# Shaping a nanobody against a DUF6922 protein

Target, a DUF6922 domain-containing protein from Chloroflexota: MAARNRSSHTSIPLAPNGLPASSDWLFPEYDFEKMTPKKHYSTIIERILERGRWDEINWLFDHYGEKQVKQWVRQHGFQGLSRRSFALWKLVLGIKRYRRPWWAKIDNAWPY

Starting nanobody, numbered sequentially rather than by an antibody scheme: EVQLVESGGGLVQPGGSLRLSCAASGRTDDLLLVGWFRQAPGKGRELVASIMAGHSITYYPDSVEGRFTISRDNAKRMVYLQMNSLRAEDTAVYYCAAISLEGGSPDFEYWGQGTQVTVSS

Computed backbone of the complex, before any changes:
Amino acid sequence: MAARNRSSHTSIPLAPNGLPASSDWLFPEYDFEKMTPKKHYSTIIERILERGRWDEINWLFDHYGEKQVKQWVRQHGFQGLSRRSFALWKLVLGIKRYRRPWWAKIDNAWPY
Amino acid sequence: EVQLVESGGGLVQPGGSLRLSCAASGRTDDLLLVGWFRQAPGKGRELVASIMAGHSITYYPDSVEGRFTISRDNAKRMVYLQMNSLRAEDTAVYYCAAISLEGGSPDFEYWGQGTQVTVSS
């Protein structure tokens, strides 16, 4: 493994489906070869932000752009990411406002 | 382990400019985010700029937006803060800080010693 990425835009090898070839392990419930970045964008953003390697994270931001990834974290990060990952990505992306389900606003109790 | 050392602070007139430098050494390849904080006397630390170490994604609070610019030189392991149009309220000790990808906490883990910036009114 390289000690660091020498370029923030260094290309990662891609599978024929357009995803990083190294990323199939992130999607065990899918037929990886049939996934596409356009069709499965929400799951791809979620999994790479949660468990992606450094070069996969770079690909994610290069491919979707900061605005789309930031919007995904604002809309889905509370429910879709672990508490640690959500806190980290809020700091990285400068997010102050994000979507929470109404039941998450009531003392940790589930309404039902 | 990562060490961060700030430099470039000093005394400047209002409207002036300064460039702060943060030299990173040690195991820097896992850093996710590098940021600049400032702390004025009697106040808490305030994040004033951050940059993602592997991508040029930056963040600034409203108080410094348009006046401060963070940048990095990965080959030299340096992060810079260009501060323009300085005001008396920018007077503070400025700290470089970092978060690693492999850390267990979302909080900044590594901190420099700080460099004093004084803007005379």

Nothing here has been measured in a laboratory; all structures and effects on binding are computed predictions.

## Around the binding loops

Trial 1. Is D29Y, in the binder's CDR1, harmful or helpful to the complex?

Prediction: Harmful, so the starting design remains the current lead. Binder D29 rests against target R4, whereas the tyrosine variant cannot be placed reliably on the target. A small, negatively charged side chain may suit the neighbouring arginine better than a bulky neutral ring.

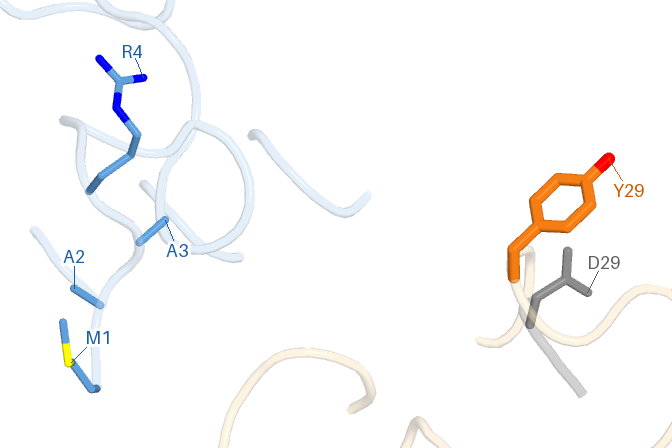
D29Y beside target M1, A2, A3 and R4, with the old side chain in gray, the new one in orange and target residues in blue. Only one of the repeated predictions is pictured each time, with dashes for its possible hydrogen bonds; the description keeps to bonds found in a majority of the models.

Trial 2. What happens to affinity when S100Y is introduced into CDR3?

Prediction: Affinity falls. Binder S100 only grazes target R84, and with tyrosine the binding arrangement becomes uncertain. So slight a contact does not explain the loss, though a large ring might disturb the loop's shape.

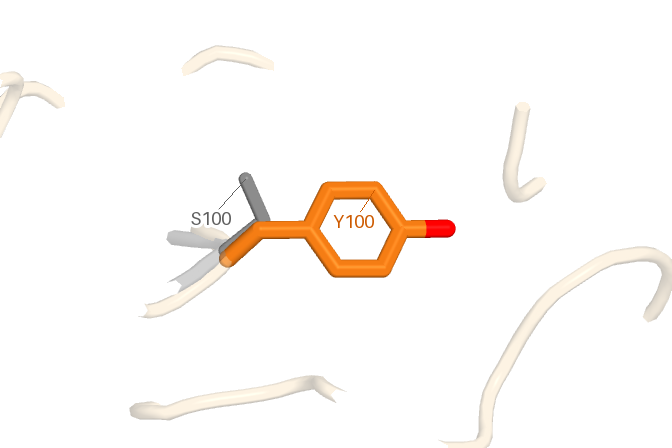
S100Y laid onto the earlier design's pose, with no target residue near enough to draw.

Trial 3. Is binding better after I57L in CDR2, or not?

Prediction: No, it is worse. Binder I57 lies against target F61 and E66, while the leucine variant yields no dependable complex. Both side chains are hydrophobic and equal in size, which suggests that the position of the branch matters.

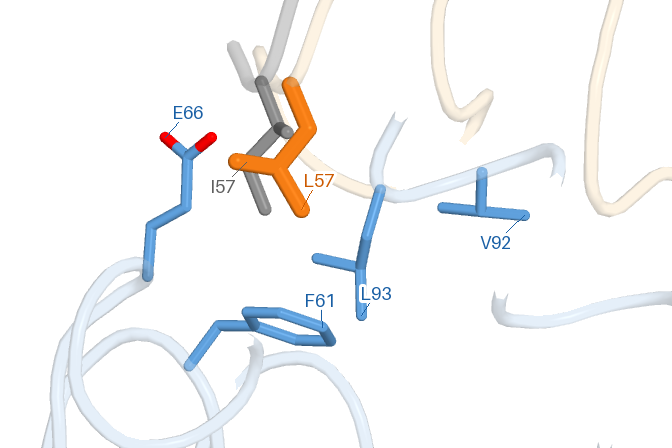
I57L with target F61, E66, V92 and L93.

Trial 4. Does G103S, in CDR3, harm or help the complex?

Prediction: It helps, and this variant becomes the current lead. The backbone of binder G103 hydrogen-bonds to target R84, which the serine only brushes. Elsewhere, binder I57 gains contact with target L93 and binder L101 with target I57, while binder H55 loses its hydrogen bond to target D62. Serine is less flexible than glycine, so it may favor a loop shape that improves hydrophobic packing at other positions.

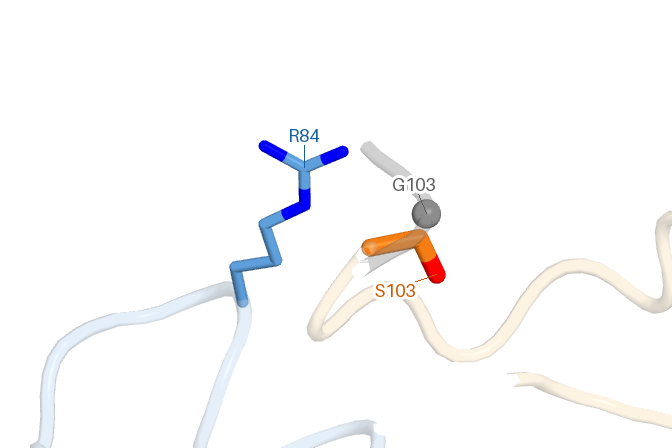
G103S beside target R84.

Trial 5. How does affinity respond to A53L in CDR2?

Prediction: Affinity rises, and A53L joins G103S in the current lead. Binder A53 sits against target W54, yet the larger leucine hardly reaches that residue. The contacts do not account for this gain.

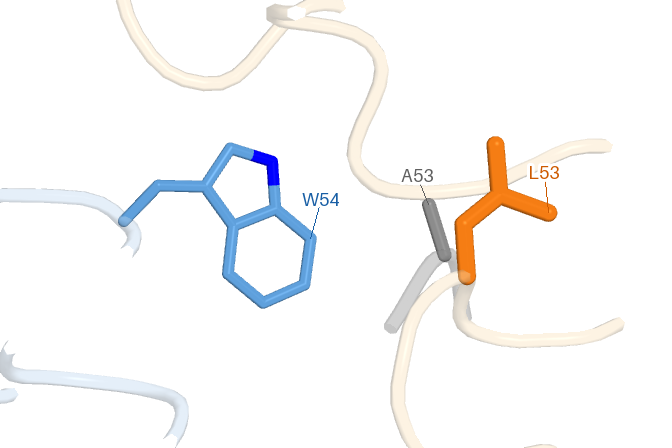
A53L beside target W54.

Trial 6. Is binding better after S105Y in CDR3?

Prediction: No, it is far worse. Binder S105 skims target R84 and L88. Tyrosine makes fuller contact with R84, but binder L32 loses target W89. Accommodating the ring may cost more in hydrophobic packing than the local contact returns.

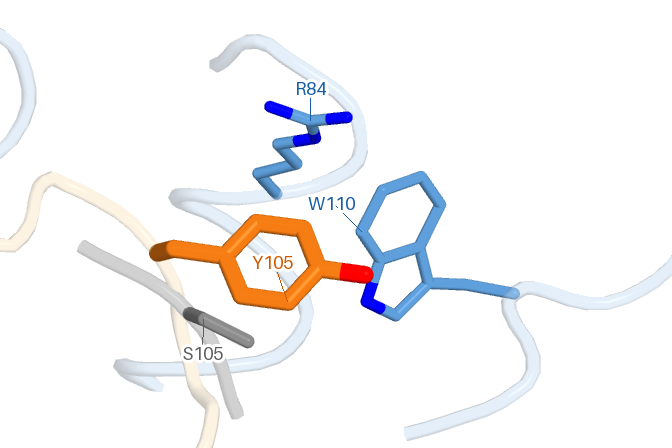
S105Y with target R84 and W110.

## The hydrophobic patch and its rim

Trial 7. Is L33G, in CDR1, harmful or helpful to the complex?

Prediction: Very harmful. Binder L33 covers target L91 and V92, whereas glycine keeps no stable contact and the nanobody shifts. Binder L32 loses target L88 and V92, and binder M52 loses target W54. New contacts form from binder L32 to target I57, binder L47 to target L91 and binder H55 to target D62, but they do not make up the loss. The leucine at 33 probably helps hold its neighbours in register as well as burying nonpolar surface itself.

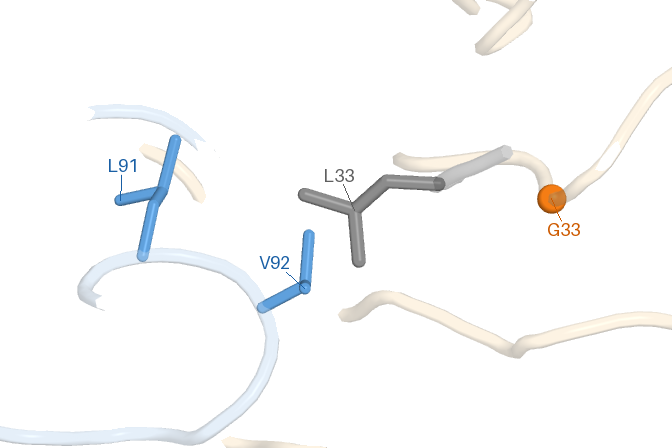
L33G with target L91 and V92.

Trial 8. What happens to affinity when S103D is introduced into CDR3?

Prediction: Affinity falls. In the current lead, binder S103 has a backbone hydrogen bond to target R84. Aspartate keeps that bond but forms no salt bridge, despite the opposite charges. Binder H55 gains a hydrogen bond to target D62 and binder P106 meets target L88, while binder L32 loses target W89. The lost packing, or a charge left unpaired, may outweigh those gains.

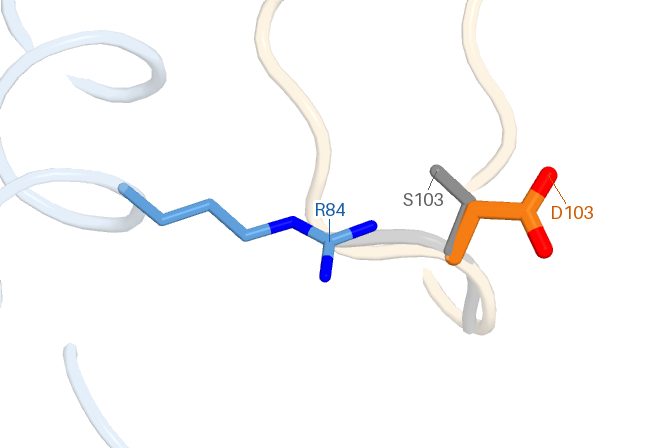
S103D beside target R84.

Trial 9. Is binding better after L32M in CDR1, or not?

Prediction: No, it is much worse. Binder L32 nestles among target W54, L88, W89 and V92, and the methionine variant finds no convincing placement. Methionine is also hydrophobic, but its flexible, unbranched chain may fill this pocket less snugly.

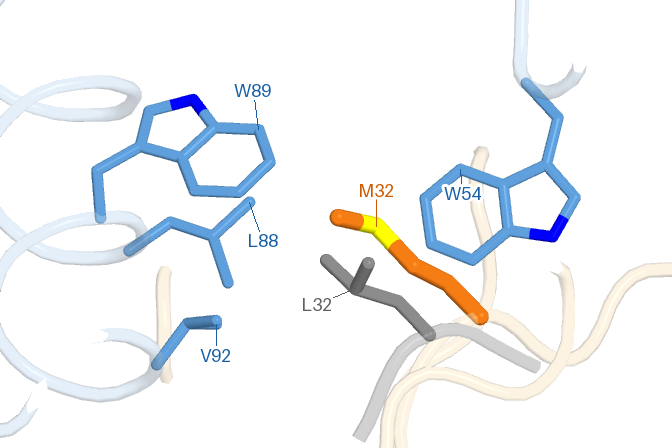
L32M with target W54, L88, W89 and V92.

Trial 10. Is L32Y, at the same binder position, harmful or helpful?

Prediction: Strongly harmful. Leucine's fit against target W54, L88, W89 and V92 gives way to a complex too uncertain to interpret. Although aromatic rings often pair well with tryptophan, tyrosine is probably too large and rigid for this space.

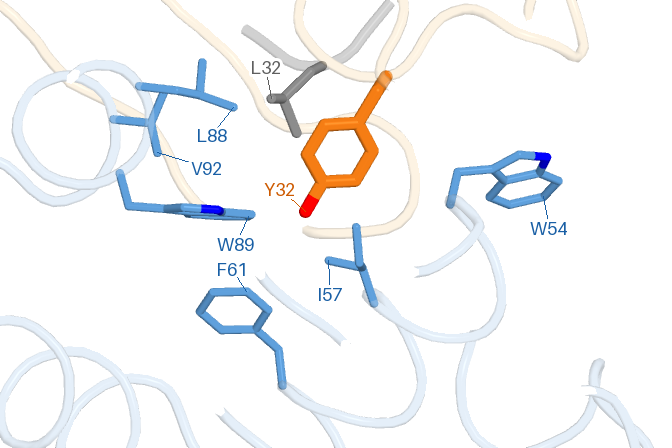
L32Y with target W54, I57, F61, L88, W89 and V92.

Trial 11. What happens to affinity when I57L is made in the current lead, which carries G103S+A53L?

Prediction: Affinity falls sharply. Binder I57 now contacts target F61, E66 and L93; leucine keeps the first two but loses L93, and the nanobody moves. Binder L32 parts from target W89, and binder H55 loses both its packing against target N58 and its hydrogen bond to that residue's backbone. A hydrogen bond from binder H55 to target D62 and a salt bridge from binder D62 to target K96 do not compensate. Isoleucine's branch close to the backbone appears to help seat CDR2.

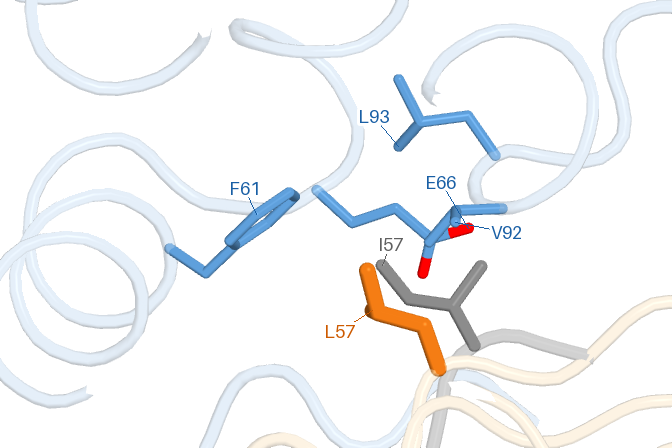
I57L in the G103S+A53L background, with target F61, E66, V92 and L93.

Trial 12. Does binding improve with L32H in CDR1?

Prediction: No, it is far worse. Where binder L32 fits among target W54, L88, W89 and V92, histidine gives no trustworthy arrangement. Its ring nitrogens need hydrogen-bond partners when buried, and this largely nonpolar pocket probably offers few.

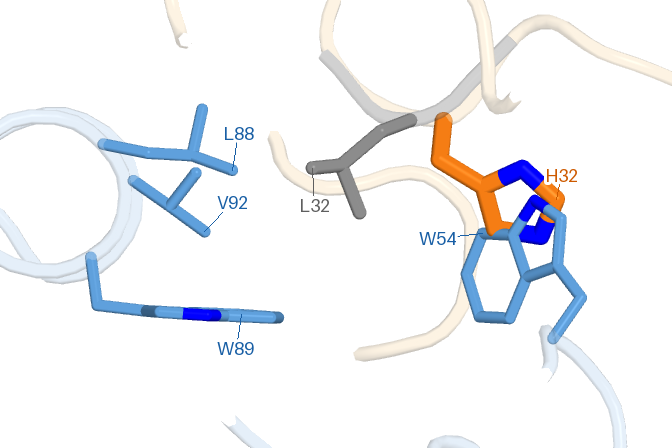
L32H laid onto the earlier design's pose, with target W54, L88, W89 and V92.

Trial 13. Is I57E, in CDR2, harmful or helpful to the complex?

Prediction: Very harmful. Binder I57 leans on target F61, E66 and L93, and the glutamate variant has no well-defined position on the target. A likely reason is that its negative charge would lie beside both nonpolar residues and the like charge of target E66.

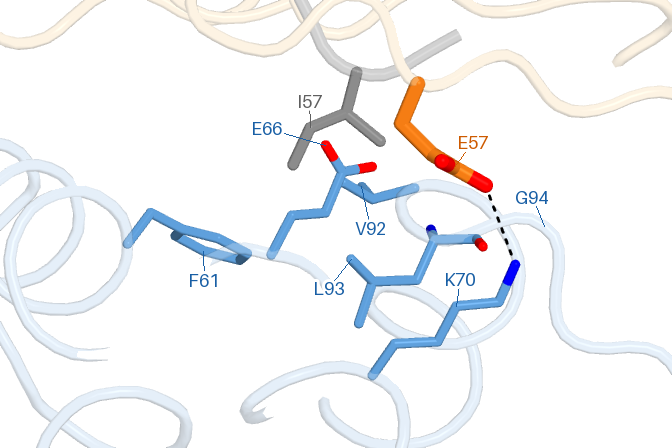
I57E with target F61, E66, K70, V92, L93 and G94.

Trial 14. What does L32I, in CDR1, do to affinity?

Prediction: Affinity drops steeply. Isoleucine retains leucine's contacts with target W54 and W89 but loses L88 and V92, while binder H55 gains a hydrogen bond to target D62. With methionine, tyrosine and histidine also faring badly, this pocket seems to select leucine's particular shape. Binder position 57 has the opposite preference, so the two isomers cannot be assumed interchangeable.

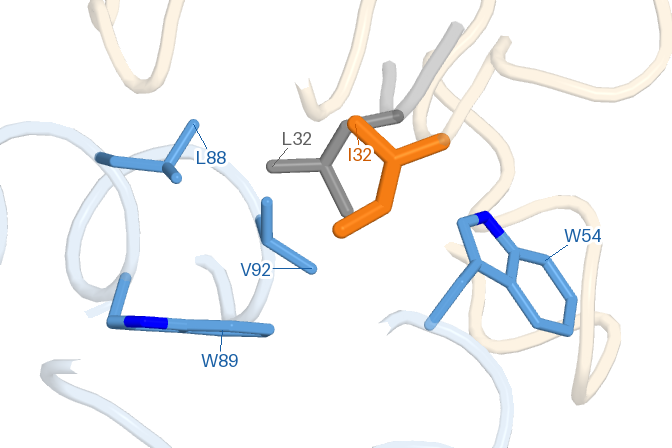
L32I with target W54, L88, W89 and V92.

## CDR3 and the edges of the interface

Trial 15. Is binding better after G104R in CDR3, or not?

Prediction: Better, yes, and the current lead becomes G103S+A53L+G104R. Binder G104 makes a backbone hydrogen bond to target R84. Arginine instead hydrogen-bonds to the backbone of target L49, E50 and G52 and lies against R51. These residues sit at the end of a helix, where exposed carbonyl oxygens plausibly welcome a long, positively charged hydrogen-bond donor. Binder H55 also exchanges its packing against target D62 for a hydrogen bond.

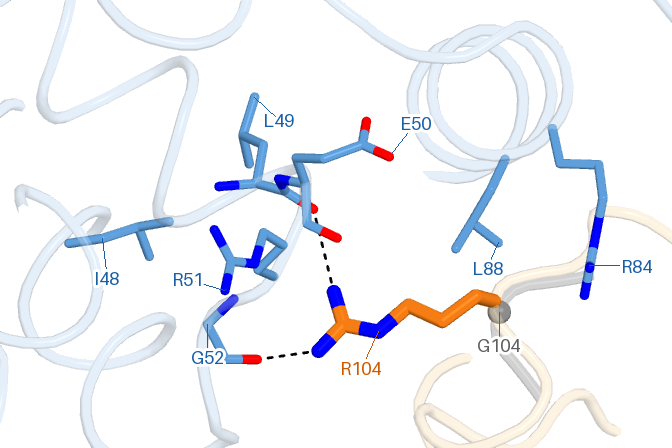
G104R with target I48, L49, E50, R51, G52, R84 and L88.

Trial 16. Is L53V, in CDR2, harmful or helpful to the complex?

Prediction: Neither; it is roughly neutral, and the current lead keeps leucine. Binder L53 now rests on target M1, whereas valine lightly touches target W54, and the hydrogen bond from binder H55 to target D62 disappears. That bond comes and goes in both better and worse variants, so it is a poor guide to the outcome.

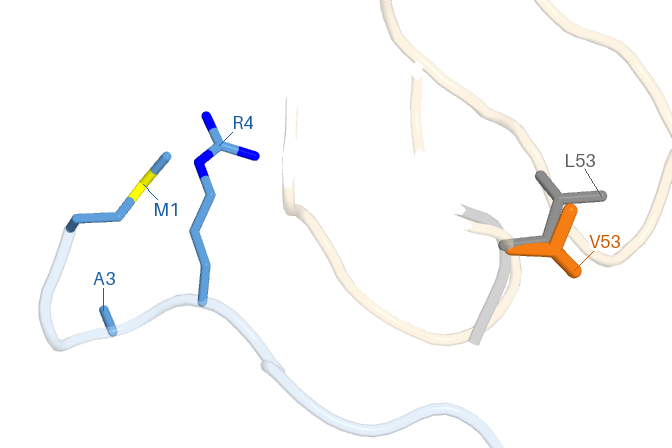
L53V with target M1, A3 and R4.

Trial 17. What happens to affinity when L101S is introduced into CDR3?

Prediction: Affinity falls a long way. Binder L101 spans target W54 and I57, but serine reaches only W54. Binder R104 also loses its packing against target R51, although binder H55 settles against target D62. A small polar side chain probably leaves hydrophobic surface uncovered and gives the loop less support.

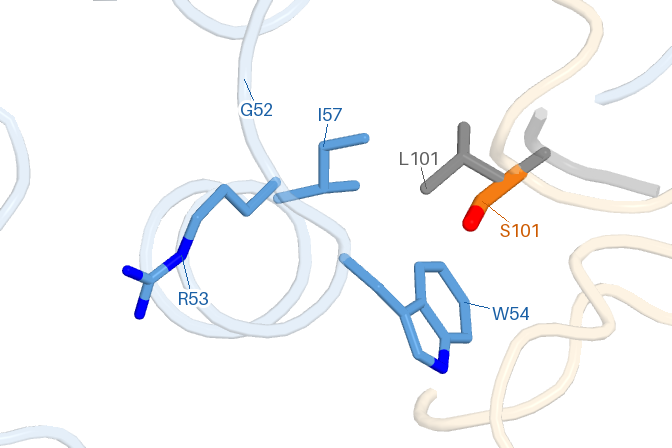
L101S with target G52, R53, W54 and I57.

Trial 18. Is binding better after F108Y in CDR3?

Prediction: No, it is about the same, and phenylalanine stays. Either ring lies against target L91, so the added hydroxyl seems to be tolerated without contributing.

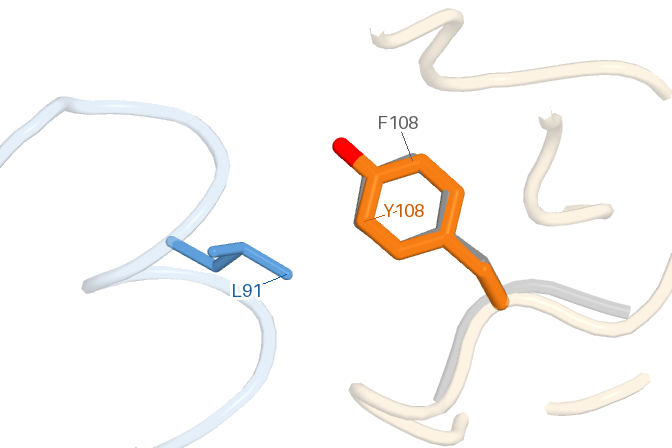
F108Y beside target L91.

## The whole interface

The best design carries A53L+G103S+G104R. It is predicted to bind far better than the starting nanobody, and its interface is modelled with confidence.

Its sequence: EVQLVESGGGLVQPGGSLRLSCAASGRTDDLLLVGWFRQAPGKGRELVASIMLGHSITYYPDSVEGRFTISRDNAKRMVYLQMNSLRAEDTAVYYCAAISLESRSPDFEYWGQGTQVTVSS

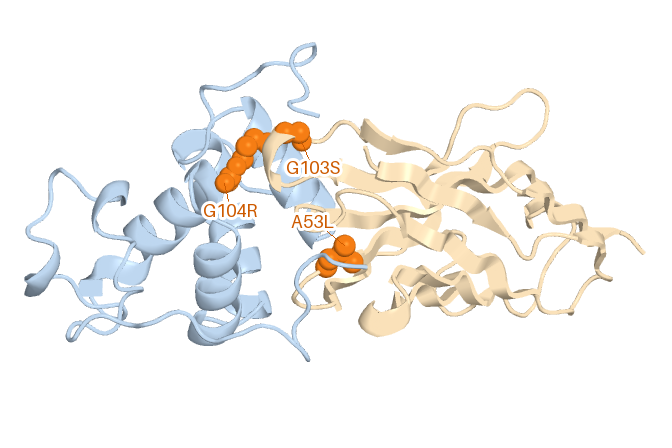
The whole final complex, with the target in pale blue, the binder in pale orange and the side chains of A53L, G103S and G104R as orange spheres.

The predictions favor closely fitted hydrophobic side chains on the target's helical surface. Binder position 32 calls for leucine among target W54, L88, W89 and V92, and binder position 57 for isoleucine against target F61, E66 and L93. Binder L33 covers target L91 and V92, and binder L101 covers target W54 and I57. Binder M52, H55 and I99 also line this surface, though no trial changes them.

Around that core, the predictions favor arginine at binder position 104 to meet the target's helix end, and serine over glycine or aspartate at 103. There is more freedom at binder position 53, where leucine improves on alanine and valine does about as well as leucine, and at 108, where phenylalanine or tyrosine serves.

On the binder, the predictions argue against reshaping 32 or 57, even conservatively, against shrinking 33 or 101, against negative charge at 57 or 103, and against tyrosine at 29, 100 or 105. They favor adding polar contacts at the rim only when the hydrophobic core stays seated.